A phenylalanine near the C-terminus of ThiS, a bacterial sulfur carrier protein, offered a large aromatic side chain to the 122-residue nanobody followed here. All structures and outcomes were computed, so they describe predicted rather than measured binding.

The target sequence was: MIKTIINGKEAEIQKNSTLAEVIALYKLNPERVVAEVNGNVLTRDKYSDTLINNGDRVELINFVGGG

The starting nanobody was: QVQLQESGGGLVQPGGSLTLSCAASGYGVIPHLAGWFRQAPGKENEGVAAIEIADGAATYADSVKGRFTISRDNAKDTVYLRMNSLKPEDTAIYYCASVFYDLITRQYRLYWGQGTQVTVSS

Predicted starting complex, target first:
Amino acid sequence: MIKTIINGKEAEIQKNSTLAEVIALYKLNPERVVAEVNGNVLTRDKYSDTLINNGDRVELINFVGGG
Amino acid sequence: QVQLQESGGGLVQPGGSLTLSCAASGYGVIPHLAGWFRQAPGKENEGVAAIEIADGAATYADSVKGRFTISRDNAKDTVYLRMNSLKPEDTAIYYCASVFYDLITRQYRLYWGQGTQVTVSS
Repeated sequence: MIKTIINGKEAEIQKNSTLAEVIALYKLNPERVVAEVNGNVLTRDKYSDTLINNGDRVELINFVGGG
Repeated sequence: QVQLQESGGGLVQPGGSLTLSCAASGYGVIPHLAGWFRQAPGKENEGVAAIEIADGAATYADSVKGRFTISRDNAKDTVYLRMNSLKPEDTAIYYCASVFYDLITRQYRLYWGQGTQVTVSS
């Protein structure tokens, strides 16, 4: 398990988790979310290739709610 | 960098219409995605509409479908939210948010406006 900050809250996630897996953990639609890792927005094509490290700050912004 | 300025908010009667504008200024950036969020008193921030700049694909929250239209004027670097058939529950501060690709740093960045108030009341 590693410690990270997701949407301003401490979270523990499995080591070697991808951004795609974190988005799924939060039950968000990857086609409707904007993801930032340490201030850098990542496009959807990067979600499966981006590992989340200990101490990373992740912001998941749901651009269209209810959809 | 990029600055976003909302305008067009105000007081309107139920059933009325308003158009919000979000003007972007900045150099060396390419717009990628734009959207509108709203925050009503005591509620969480809610994304209401988004538009992908490359193909113009627009997406809407269920609560505003058929009443709101998001669009972009490429020549003015301005995103619009046309709001028709307004209801008291649409009362909120409306924020624009946009993702731009920075040509120098080769990174995508998210920017927020400062908000414009929309009040729907008789």

Numbering ran sequentially along each chain, without an antibody scheme. The phenylalanine, target F63, lay in a loop and was surrounded by binder L33, F37, A50, A97 and L110. Nearby, the binder's CDR3 ran along target G39 to T43, and its CDR2 reached target R44 and V64.

The first step was T59Y+Y108M. Binder T59 in CDR2 rested on target V64, while Y108 in CDR3 lay against target V41 and T43, with a backbone hydrogen bond to V41. The variant was predicted to bind worse. M108 kept those contacts and Y59 added target R32, but the backbone hydrogen bond between binder G47 and target G65 disappeared. The bulkier Y59 may have shifted the target's tail, although neither substitution was tested alone.

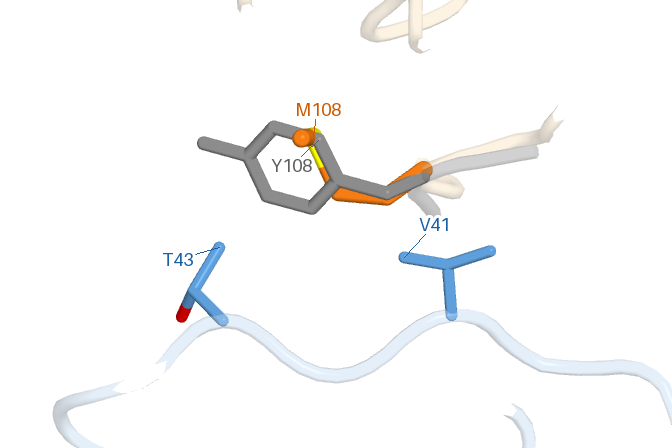
Y108M beside target V41 and T43, with the old side chain gray, the new one orange and target residues blue. In every panel, a dashed line is a polar contact in that particular model; the discussion ignores those that don't recur across predictions.

Step two, A97V+L110D, changed two CDR3 residues touching target F63, of which L110 also met E36 and I61. The modelled interface deteriorated sharply. No reliable pose emerged. Aspartate probably brought a negative charge into hydrophobic packing beside target E36, and valine may have crowded the ring.

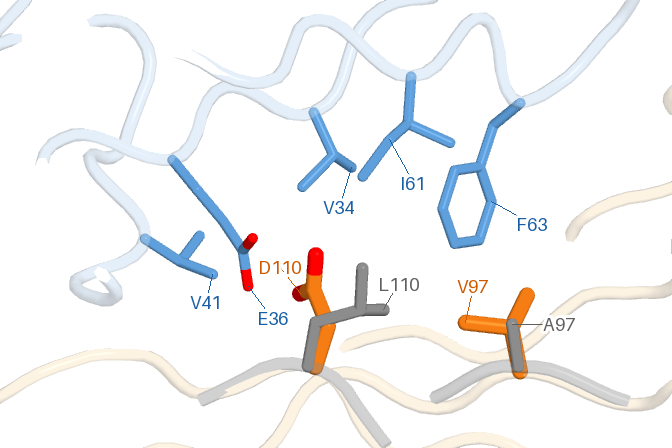
A97V+L110D, laid onto the earlier pose, with target V34, E36, V41, I61 and F63.

Next came Y108Q+R109Y. Binder Y108 covered target V41 and T43, and R109 hydrogen-bonded to target N40 and the backbone of G39. The predicted effect was negative. The model could not place the binder with confidence, perhaps because one substitution removed an aromatic surface and the other a flexible hydrogen-bond donor.

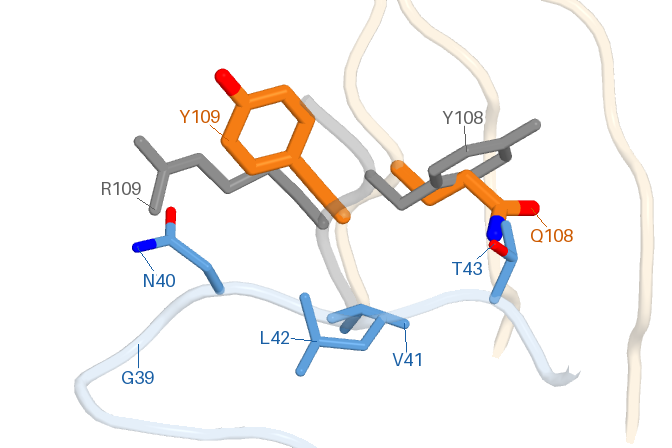
Y108Q+R109Y with target G39 through T43.

In step four, E52D+Y108S, binder Y108 changed together with E52, the CDR2 residue forming a salt bridge with target R44. This pair was predicted to be strongly deleterious. The pose became uncertain. Aspartate keeps the charge but is one methylene shorter and may have fallen short of R44, while serine offers little to cover V41 and T43.

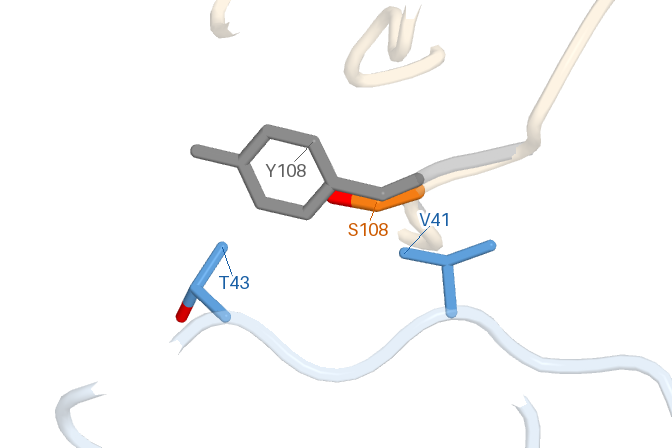
Y108S with target V41 and T43.

Step five tried A34S, at a CDR1 position that only grazed target F63. The substitution was predicted to be neutral, and the starting design remained the running best. Serine made the same marginal contact, and binder L110 lost touch with target I61. A small hydroxyl seemed tolerable here but found no evident use.

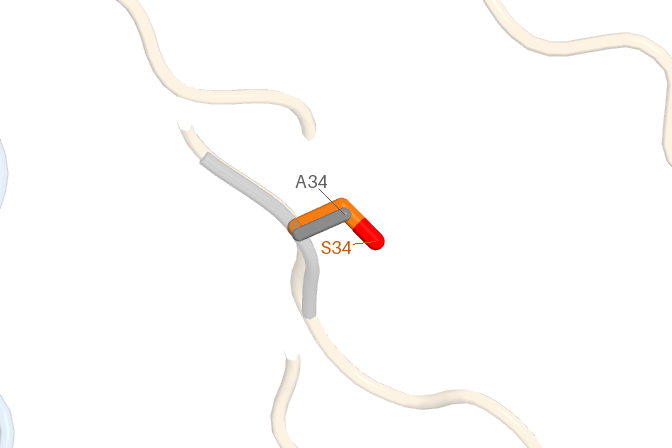
A34S, with no target residue close enough to be drawn.

L33W+E52D followed, altering the CDR1 leucine on target F63 and the glutamate paired with target R44. By the model, this variant was far less likely to bind. It had no dependable pose. Tryptophan may have been too large, but E52D had also appeared in step four and could have contributed to both losses.

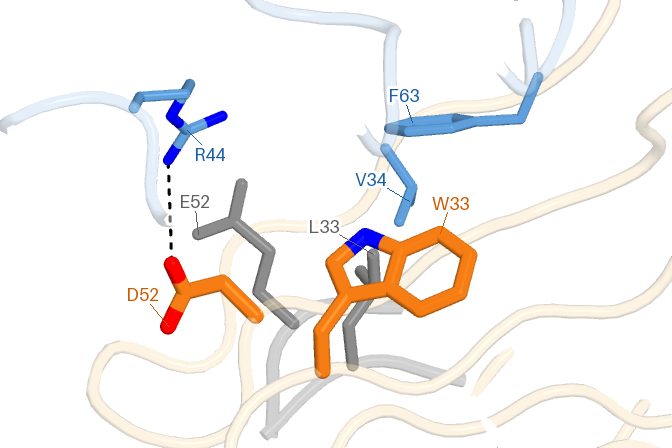
L33W+E52D with target V34, R44 and F63.

Step seven combined A50Q and R109Y. Binder A50 in CDR2 sat against target F63, and R109 bonded to target G39 and N40. The predicted effect was strongly negative. With no settled pose to inspect, a plausible reading was that glutamine overfilled a space suited to a methyl group, though R109Y may have shared responsibility.

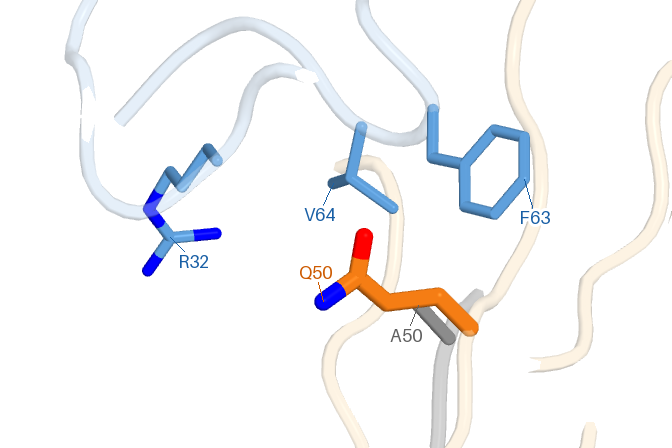
A50Q with target R32, F63 and V64.

In step eight, L33Y+T59L replaced the binder leucine on target F63 and the threonine on target V64. The variant was predicted to bind better and became the running best. Y33 contacted target V34 as well as F63, whereas L59 only brushed target E31, R32 and V64. The ring's broader packing suggested an explanation, but the two substitutions were not separated.

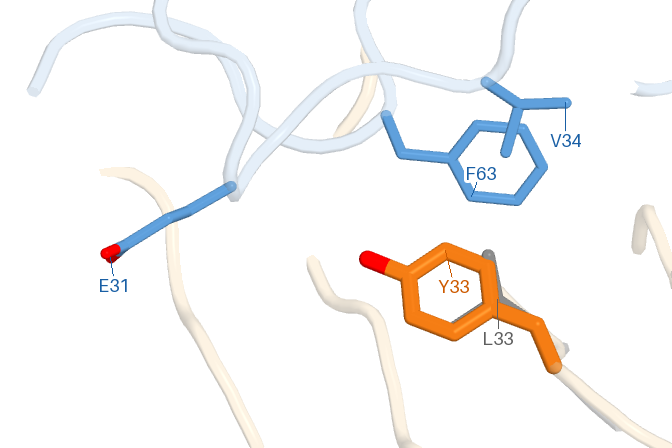
L33Y with target E31, V34 and F63.

Step nine added P31R+R109K. Binder P31 in CDR1 had no lasting target contact, and in the running best R109 now only skimmed target G39 and V41. The modelled interface improved, so both substitutions were carried forward. K109 restored hydrogen bonds to target N40 and the G39 backbone, while R31 found no stable partner. Lysine's compact charged tip may have suited this loop, although an indirect effect of replacing proline remained possible.

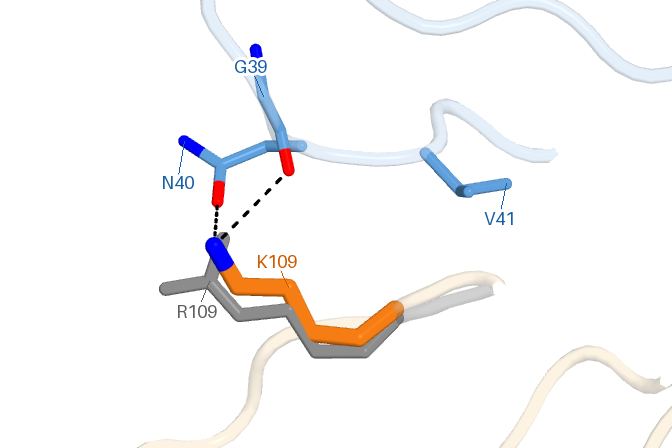
R109K with target G39, N40 and V41.

Step ten was H32Y+Y33F, both in CDR1. Binder H32 lightly touched target T43, and Y33 lay on target V34 and F63. This variant was less likely to bind, by the model. Y32 now packed against T43 and F33 kept both partners, so the contacts did not explain the decline. Either the missing hydroxyl at 33 or the larger ring at 32 could have mattered.

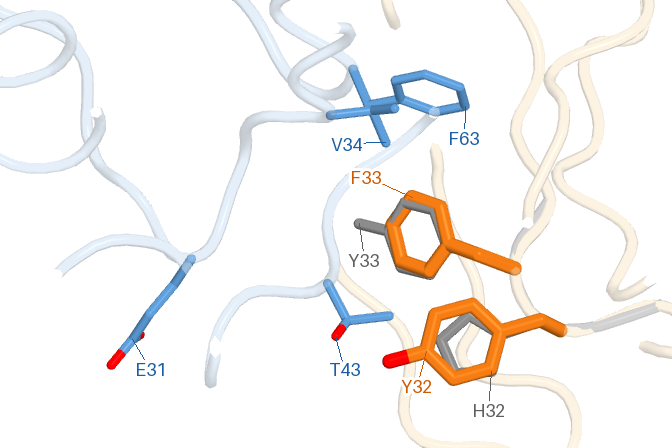
H32Y+Y33F with target E31, V34, T43 and F63.

A50V was then tested alone, at the binder alanine touching target F63. It was predicted to bind much worse. The model found no convincing pose. Two extra methyl groups were apparently too much even without added polarity, which supported crowding as an explanation for the earlier variant carrying A50Q.

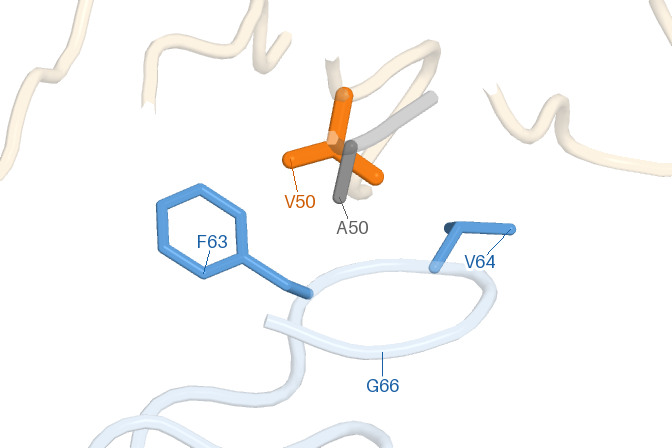
A50V with target F63, V64 and G66.

Step twelve, G35W, changed a CDR1 glycine at the fringe of target F63. The modelled interface deteriorated severely. No trustworthy placement remained, probably because the largest side chain had been put where there was little room.

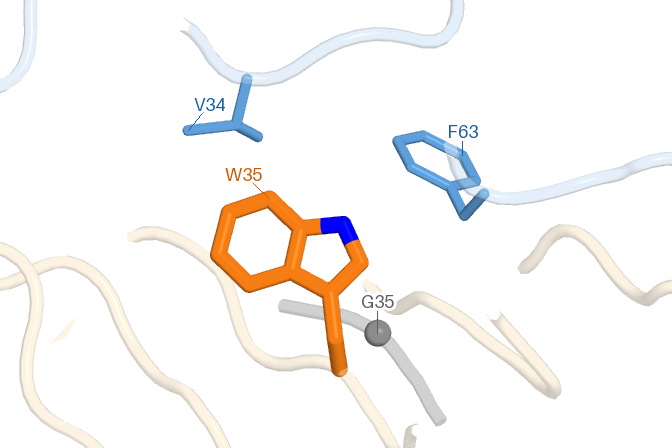
G35W with target V34 and F63.

Step thirteen made the smaller substitution G35S at that same binder glycine beside target F63. It too was predicted to be strongly deleterious. The pose was again unresolved. Together, the two results suggested that glycine left necessary space for the ring, or allowed a backbone shape that side chains disturbed. A faint contact did not mean a position was free to vary.

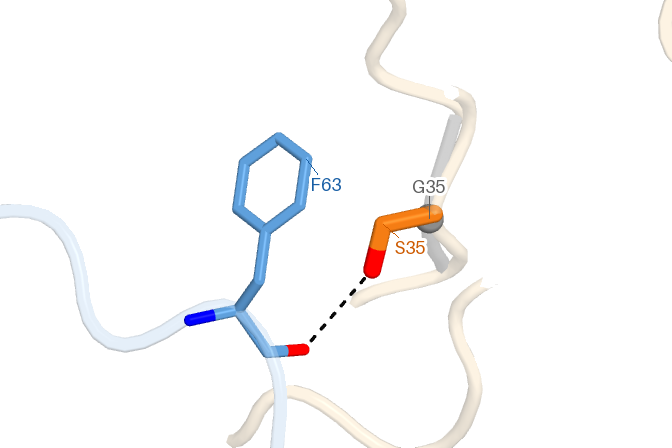
G35S with target F63.

Y33I+Y108S came next, replacing the binder tyrosine on target V34 and F63 and the one on target V41 and T43. The predicted effect was large and negative. No clear binding arrangement survived, plausibly because two broad packing surfaces were lost at once. Every variant altering Y108 had scored below the running best, but each also carried a second substitution.

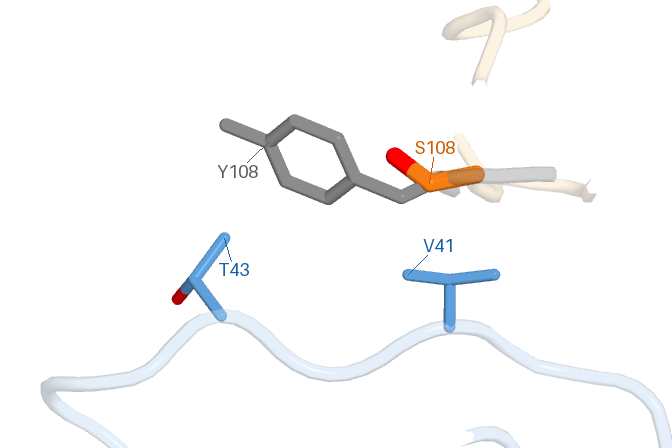
Y108S with target V41 and T43.

Step fifteen introduced L59D, where the binder leucine had only glancing contact with target E31, R32 and V64. The substitution was predicted to be beneficial and joined the running best. D59 formed a salt bridge with R32 and packed on V64. Because it changed alone, the gain belonged to this position, most likely through charge pairing. Tyrosine had also reached R32 in step one, but could offer no opposite charge.

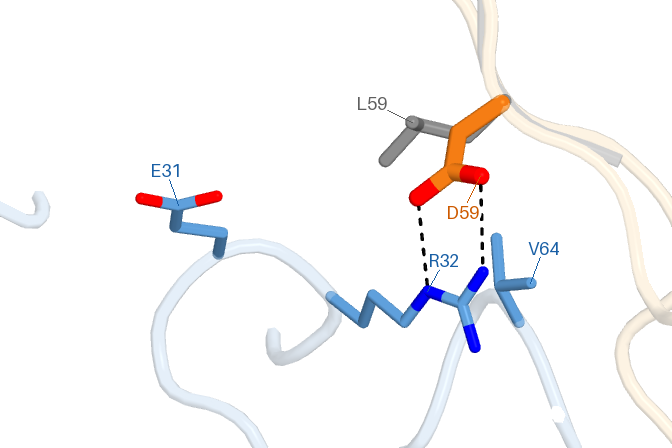
L59D with target E31, R32 and V64.

Step sixteen was Y33V+E52P. Binder Y33 lay on target V34 and F63 and by now also hydrogen-bonded to R44, the salt-bridge partner of binder E52. The variant was predicted to bind far worse. Neither new residue kept a steady target contact, and binder A97 lost its packing on F63. Removing both links to R44 along with the aromatic ring probably loosened the site, and proline may have distorted CDR2.

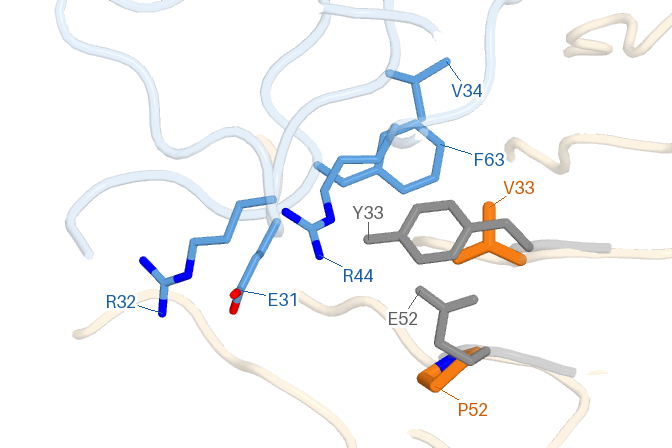
Y33V+E52P with target E31, R32, V34, R44 and F63.

The best design overall was that of step fifteen, carrying P31R+L33Y+T59D+R109K relative to the start. It had a confidently modelled interface and was predicted to bind far better than the starting nanobody.

Its sequence was: QVQLQESGGGLVQPGGSLTLSCAASGYGVIRHYAGWFRQAPGKENEGVAAIEIADGAADYADSVKGRFTISRDNAKDTVYLRMNSLKPEDTAIYYCASVFYDLITRQYKLYWGQGTQVTVSS

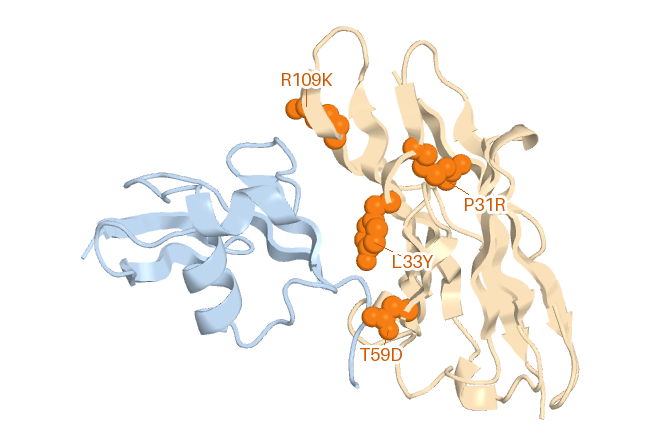
The final complex, with the target pale blue, the binder pale orange and side chains differing from the start as orange spheres.

For this target, the predictions favored a close-fitting hydrophobic pocket around F63. Binder Y33, F37, A97 and L110 lined it, W112 covered neighboring target I61, and binder positions 35 and 50 did best as glycine and alanine. Tyrosine suited position 33, where it could pack on target V34 and F63 while hydrogen-bonding to R44.

Around the pocket, the predictions favored acidic partners for both target arginines, with binder E52 facing R44 and D59 facing R32. They also favored keeping binder Y108 over target V41 and T43, K109 at target G39 and N40, and the backbone hydrogen bond from binder G47 to target G65. The clearest thing to avoid was added bulk at binder positions 35 or 50. On the weaker evidence of paired substitutions, the predictions also disfavored charge at 110, a shorter acid or proline at 52, tyrosine at 109, and loss of either tyrosine at 33 or 108.